Mutating a minibinder against an Adhaeribacter sigma factor sensor

The target is the sensor of ECF-type sigma factor from Adhaeribacter, possibly just one domain of it.

Target sequence: MKKLPLSFILLFLVISASTQGFSQDRHHPSKERLQNIQNAKIAFLTEKLELTPEQSQRFWPIYNQLETEREAYRNKWRSLRNENLDAMNDVEIRNALNTRLSWRQGELDLDKQYMDKFLRVISVRQLAMLYRSEREFTRVLLKKLDGDRSTTGK

Starting binder sequence: SEEEREEAEKILKERMMELIRRAARALRKEIDSNDDDFIGFGPKEDDIMEAVLALFDLYYELEDQ

In silico complex, binder last:
């Protein structure tokens, strides 16, 4: 049996509900600091891509639209996480597998679509730097969480 | 006692901070496994960033205590 026992699931839900009601004011200062992370990302990418002011004005609306579409895919993936394999017949399992492949294909199509949109504004070299710089920014954040004092994050 | 409560909160805070650091190291290992891909910021990398932001949210909450 690979399923968590029901009592374990109920305990988790009770803990989550209790913390939500208890910490309603907890996010005010942390929301500002999380916004600072987003601002740091914008500054980091603007520098790494060497965006001109004219490029920045056209680039950032496109980038923000892409992030919105990425969020929609995150929600789709979340909706599939709780499928219970043990409760599915072979047809249902095949359909679930095909759905996962379809969403992966949709994400690749999204990247290709936005590659074309970005190339109307920035060079192909700047676009390659965008993809590399996003991973690099994530690493900077992860080093900060690990306590590496050589990098100061927000 | 108030002293006992403050010490317990300090211990809990330090344990939660260590869990954040362990999670960050695991996520770093995962993002480094895809380092040479120029094609896109895929769903795995996007999920890693969302987890990073969630860890910072918790980290900042702990700092405010």
């Amino acid at each position: 049996m690979k399923k968590l026992p029901l009592s374990f699931i109920l305990l988790f839900l009770v803990i989550s509900a209790s913390t939500q009601g208890f910490s309603q004011d907890r996010h005010h200062p942390s929301k500002e600091r999380l916004q600072n992370i987003q601002n740091a990302k914008i500054a980091f990418l603007t520098e790494k891509l060497e965006l001109t002011p004219e490029q920045s004005q056209r680039f950032w609306p496109i980038y923000n639209q892409l992030e919105t579409e990425r969020e929609a895919y995150r929600n789709k993936w979340r909706s599939l996480r709780n499928e219970n394999l043990d409760a599915m017949n072979d047809v249902e399992i095949r359909n679930a597998l095909n759905t996962r492949l379809s969403w992966r294909q949709g994400e690749l199509d999204l990247d290709k679509q936005y590659m074309d949109k970005f190339l109307r504004v920035i060079s192909v070299r700047q676009l390659a730097m965008l993809y590399r710089s996003e991973r690099e920014f994530t690493r900077v954040l992860l080093k900060k969480l690990d306590g590496d004092r050589s990098t100061t994050g927000k | 006692s108030e002293e006992e409560r403050e010490e317990a909160e300090k211990i809990l805070k330090e344990r939660m901070m260590e869990l954040i650091r362990r999670a960050a190291r695991a996520l770093r290992k995962e993002i480094d496994s895809n380092d040479d891909d120029f094609i896109g910021f895929g769903p795995k990398e996007d999920d890693i960033m969302e987890a990073v932001l969630a860890l910072f949210d918790l980290y900042y909450e702990l700092e405010d205590q």

Every structure and change in binding below is computed by a structure prediction model, not measured.

Could serine in place of the binder's Gly40 cost it some of its grip?

Prediction: Yes, the grip loosens. This loop glycine only grazes target Asp111, Tyr131 and Arg135, while serine hydrogen-bonds to the Tyr131 backbone, so the contacts don't explain the loss. The starting design remains the reference, the best so far and the basis for the next variant.

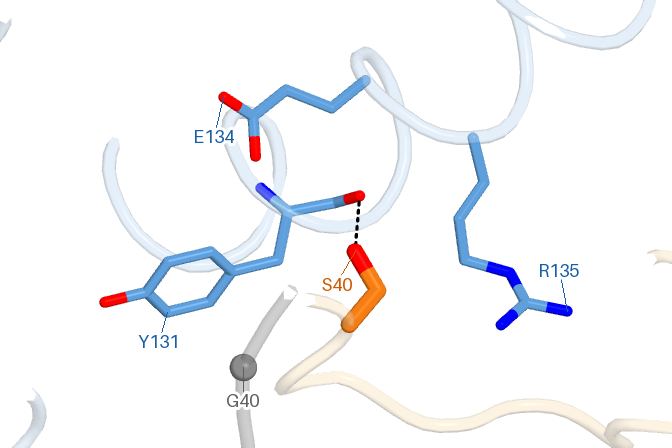
Serine (orange) in place of Gly40 (gray, old binder overlaid on the new pose), with target Tyr131, Glu134 and Arg135 in blue. Here and below, any dashes link polar atoms that lie close in one sampled model; the text counts only contacts that most of the models share.

True or false: arginine in place of Phe41, tryptophan in place of Glu45 and phenylalanine in place of Val52 would favor binding.

Prediction: False; binding is far weaker. In the loop, Phe41 rests against target Glu134 and Arg135. Arginine pairs with target Glu67 and Glu134 but sits near the positive Lys41 and Arg70. Both new rings on the binder's second helix reach more of the target, yet the pose shifts and binder Ile20 and Leu55 leave target Leu145. No single mutation can be blamed.

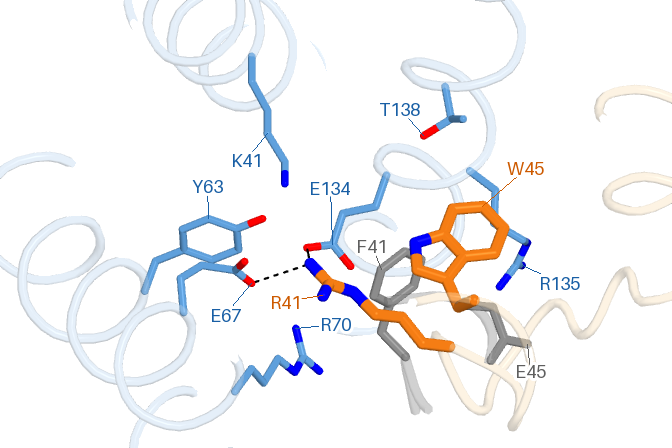
Arginine in place of Phe41 and tryptophan in place of Glu45, with target Glu67, Arg70, Glu134 and Arg135.

Is the variant with alanine in place of Phe56 a stronger binder?

Prediction: No, it is much weaker. From the second helix, the ring spans target Ile37, Leu141, Lys144 and Leu145. Alanine reaches only Leu145, probably leaving this largely hydrophobic patch poorly covered.

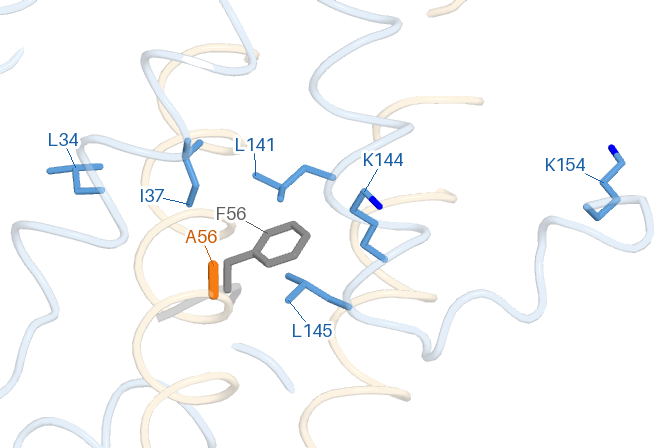
Alanine in place of Phe56, with target Ile37, Leu141, Lys144 and Leu145.

Before it goes on an order sheet, does serine in place of Asp64 hurt binding?

Prediction: Yes, binding suffers. Near the binder's end, Asp64 forms a salt bridge with target Arg33. Serine makes no lasting contact, suggesting that the charge pairing matters.

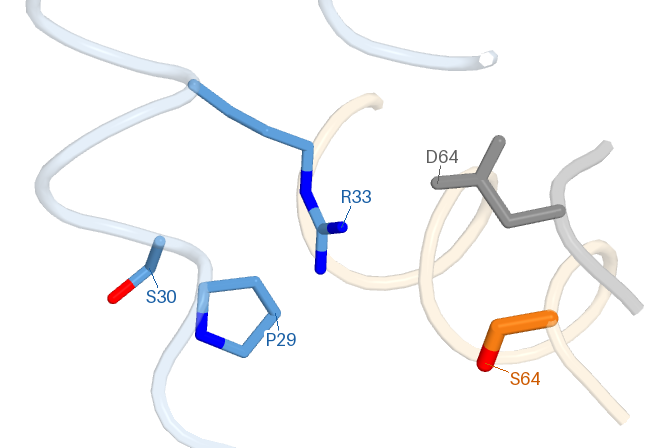
Serine in place of Asp64, with target Pro29, Ser30 and Arg33.

Suppose histidine stood in place of Arg21. Would this be a poorer binder?

Prediction: No, about as good as before. Either side chain lies against target Asp146 from the first helix. Histidine adds a hydrogen bond to the target's Leu145 backbone without evident benefit, and is not kept.

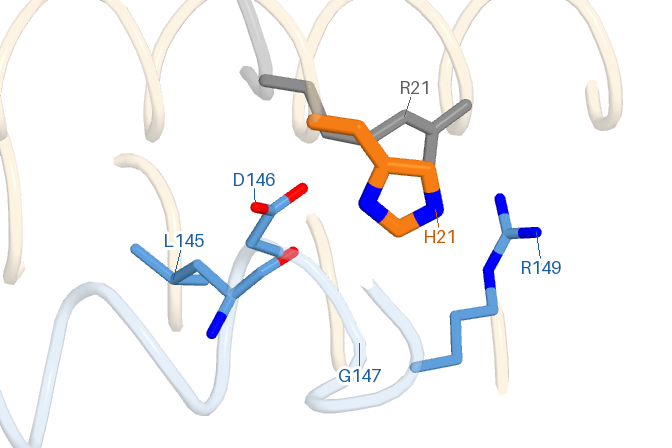
Histidine in place of Arg21, with target Leu145 and Asp146.

Could serine in place of Gly40, glutamine in place of Asp46 and tyrosine in place of Met49 loosen the binder's grip?

Prediction: No, the grip tightens. On the second helix, Asp46 pairs with target Arg74 but lies near the negative Glu67; neutral glutamine instead leans on target Arg70. Tyrosine keeps methionine's contacts with target Phe137 and Leu141 and trades Thr138 for Lys41. Serine only skims the target. Less repulsion or better packing may explain the gain, though neither is tested alone. All three mutations enter the new reference.

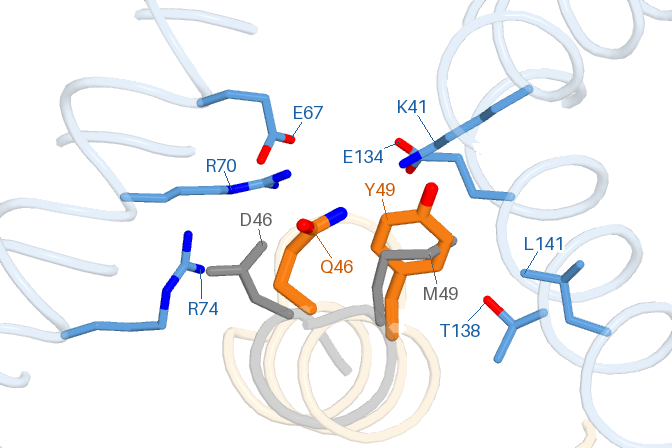
Tyrosine in place of Met49 and glutamine in place of Asp46, with target Lys41, Glu67, Arg70, Arg74 and Leu141.

True or false: valine in place of Ala8, glutamine in place of Glu45 and isoleucine in place of Leu55 would improve on this reference.

Prediction: False; binding drops sharply. Position 8 is off the interface, glutamine makes fuller contact with target Arg135, and isoleucine still meets target Leu145. The pose shifts, however, parting binder Tyr49 from target Leu141 and binder Asp57 from target Leu34, so the damage may be indirect.

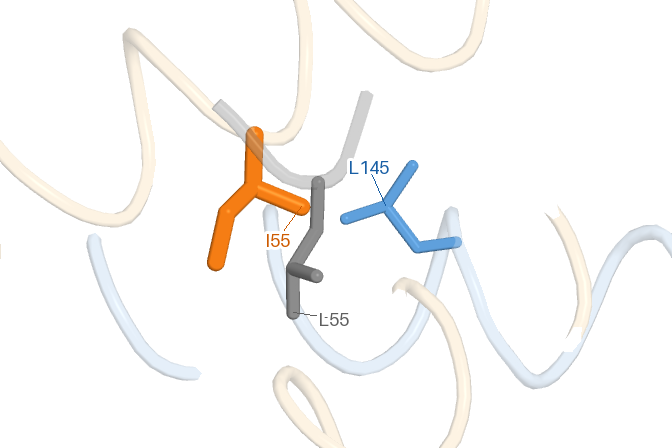
Isoleucine in place of Leu55, with target Leu145.

Is the binder stronger with tyrosine in place of Phe41 and phenylalanine in place of both Leu53 and Leu55?

Prediction: No, it is far weaker. Residue 41 moves from target Asp111 and Tyr131 to Arg70, Glu134 and Arg135. The phenylalanines retain target Ile37 and Leu145 and gain neighbors. Their bulk may force the accompanying shift in pose, but the contacts give no clear cause.

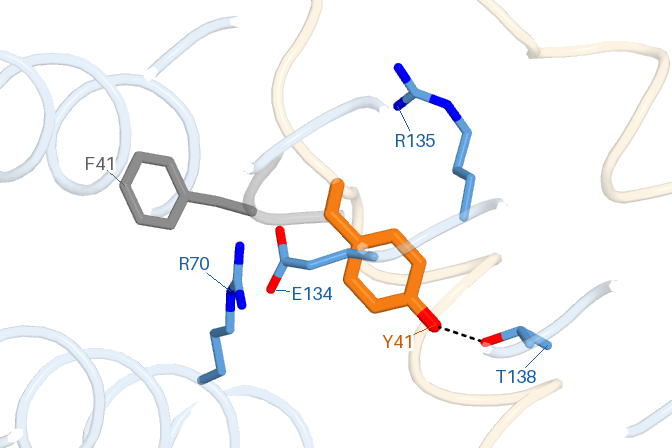
Tyrosine in place of Phe41, old binder overlaid, with target Arg70, Glu134 and Arg135.

Before anyone orders glycine in place of Glu4, does it hurt binding?

Prediction: No, it is essentially neutral. Neither residue makes steady contact with the target from this early turn of the first helix. The reference keeps Glu4.

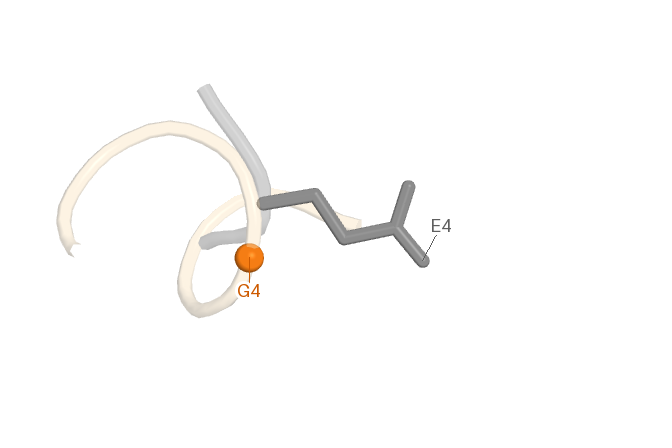
Glycine in place of Glu4, old binder overlaid, with no target residue near enough to draw.

Suppose the binder had serine in place of Ile31, phenylalanine in place of Asp32 and glycine in place of Asp37. Would it bind more poorly?

Prediction: Yes, much more poorly. Where the first helix runs into the loop, Ile31 touches target Arg135, while Asp32 and Asp37 form salt bridges with target Arg139 and Arg132. All these interactions go, although phenylalanine lies against Arg139. This arginine-rich stretch probably prefers acidic partners.

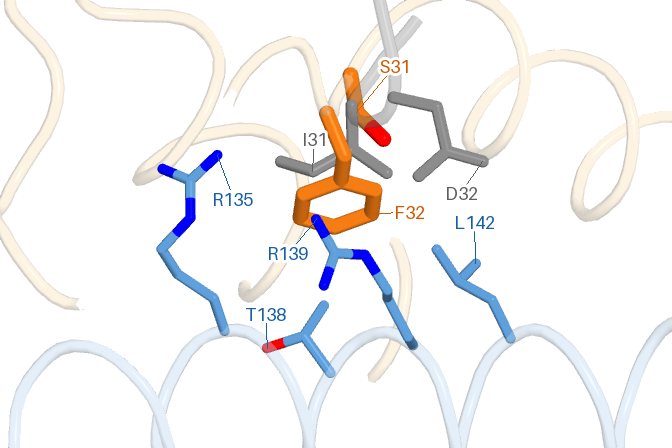
Serine in place of Ile31 and phenylalanine in place of Asp32, old binder overlaid, with target Arg135 and Arg139.

Could threonine in place of Val52 cost the binder some grip?

Prediction: No, the grip stays about the same. Threonine has nearly valine's shape and also nestles against target Leu141 and Leu142, which may be why its hydroxyl is tolerated. Valine stays in the reference.

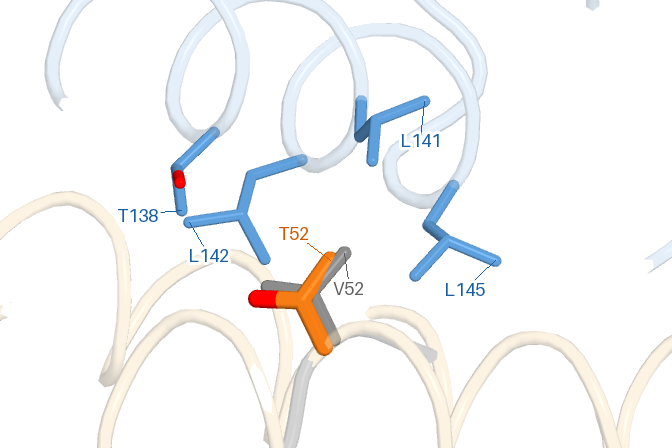
Threonine in place of Val52, with target Leu141 and Leu142.

True or false: arginine in place of Phe41, with alanine in place of both Tyr60 and Glu61, would favor binding.

Prediction: False; binding weakens. Arginine again finds target Glu67 and Glu134 while approaching the like-charged Arg70. Late in the second helix, Tyr60 covers target Ser30, Arg33, Leu34 and Ile37, of which alanine keeps only Arg33. The hydrogen bond from Glu61 to target Ser30 also disappears. This variant cannot separate these effects.

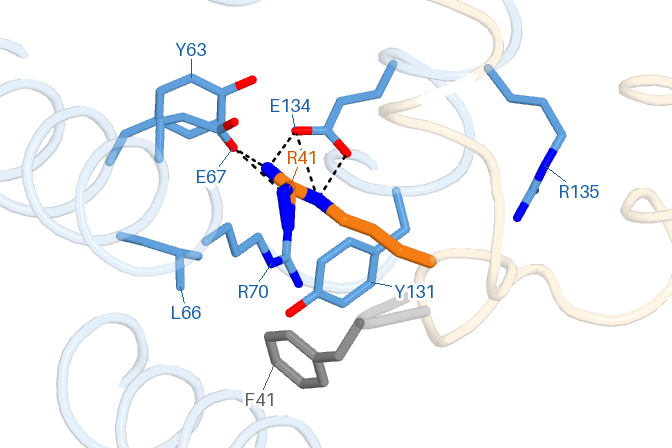
Arginine in place of Phe41, with target Glu67, Arg70, Tyr131 and Glu134.

Is the variant with isoleucine in place of Glu7, valine in place of Ala24 and tryptophan in place of Glu61 a stronger binder?

Prediction: No, it is weaker. On the first helix, position 7 stays clear of the target, while valine extends alanine's contact with target Leu145 to Asp146. Tryptophan swaps the hydrogen bond to target Ser30 for glancing contacts. That loss, or crowding by valine, could be responsible.

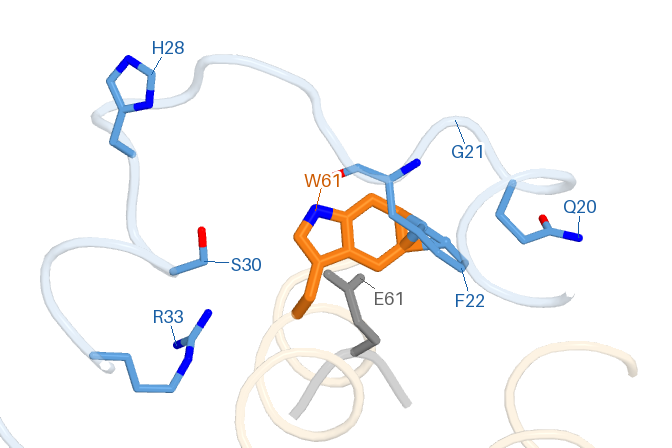
Tryptophan in place of Glu61, with target Phe22, Ser30 and Arg33.

Ahead of ordering, would alanine in place of Leu27 hurt binding?

Prediction: Yes, binding suffers badly. Both residues touch target Leu142 from the first helix, but the pose shifts and even distant binder Glu63 loses its salt bridge to target Arg33. Leucine's bulk likely helps seat the whole binder.

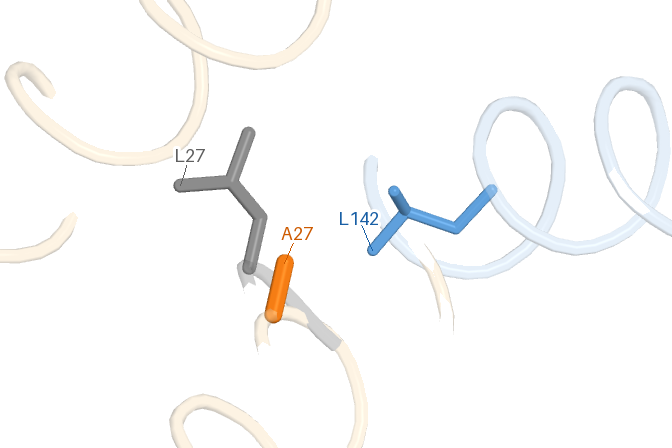
Alanine in place of Leu27, with target Leu142.

Suppose there were phenylalanine in place of Arg28, lysine in place of Ile39 and methionine in place of Val52. Would the binder be poorer?

Prediction: Yes, poorer. Arg28 only brushes the target, whereas phenylalanine presses against its Arg139, Leu142 and Lys143. Loop residue 39 gains a backbone hydrogen bond with target Arg135, and methionine keeps valine's partners. Meanwhile binder Phe41 leaves target Asp111 and Tyr131, and binder Gln46 leaves target Arg70, perhaps outweighing those gains.

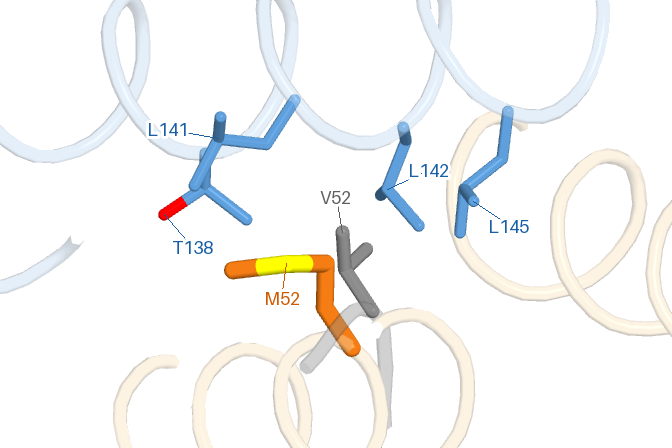
Methionine in place of Val52, with target Leu141 and Leu142.

Could tryptophan in place of Arg28, on its own, loosen the grip?

Prediction: Yes, greatly. This first-helix ring also settles on target Arg139, Leu142 and Lys143, but the binder moves, its Phe41 losing target Asp111 and its Asp57 losing target Leu34. An aromatic here seems to buy local contact at the expense of overall fit.

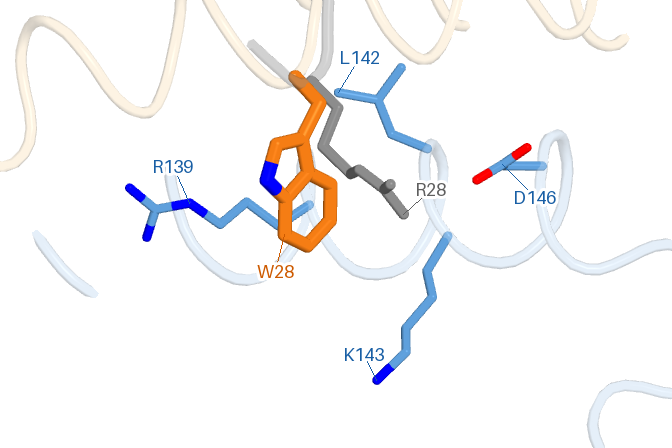
Tryptophan in place of Arg28, with target Arg139, Leu142 and Lys143.

True or false: relative to the reference, alanine in place of Tyr60 alone would favor binding.

Prediction: True, and this variant becomes the reference. Alanine gives up target Ser30, Leu34 and Ile37 and keeps Arg33. Removing the ring may let the binder settle better: its Arg28 and Asp35 now engage target Arg139. Those contacts also arise in losing variants, so they are not a full explanation. The earlier loss with Ala60 probably came from the accompanying mutations at 41 or 61.

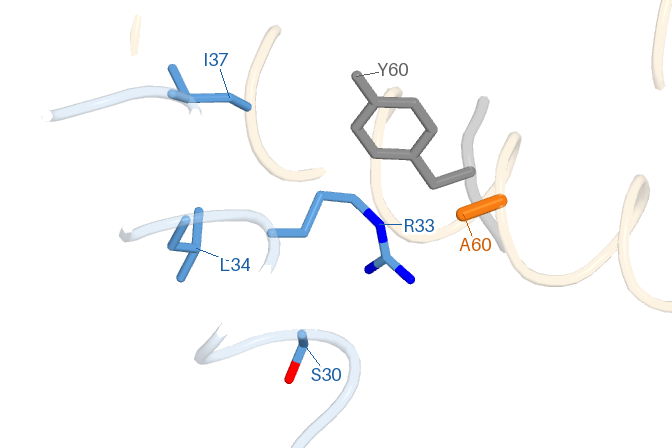
Alanine in place of Tyr60, with target Ser30, Arg33, Leu34 and Ile37.

The best design overall carries Ser40, Gln46, Tyr49 and Ala60. Its interface is confidently modelled, and it is predicted to bind better than the start.

Final binder sequence: SEEEREEAEKILKERMMELIRRAARALRKEIDSNDDDFISFGPKEQDIYEAVLALFDLYAELEDQ

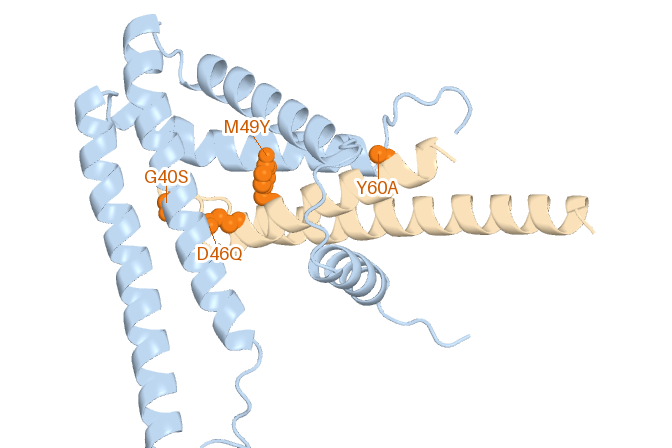
The final complex, with the target pale blue, the binder pale orange and the mutated side chains as orange spheres.

The predictions favor a hydrophobic core against target Leu141, Leu142 and Leu145. Binder Leu27 and Phe56 need their large nonpolar side chains, while position 52 accepts compact valine or threonine. Around that core, they favor acidic residues facing the target's arginines: binder Asp32 and Asp35 at Arg139, Asp37 at Arg132, and a partner for Arg33, supplied by Glu63 and Asp64 at the start and Asp57 at the end.

They also favor small alanine at binder position 60, and Gln46 with Tyr49 and Ser40 as a set, although Ser40 alone is unfavorable. They argue against an aromatic at 28 and, less firmly because other mutations came along, against replacing Phe41 or Glu61 or enlarging Val52. On this target, extra contacts alone are a poor guide to predicted binding.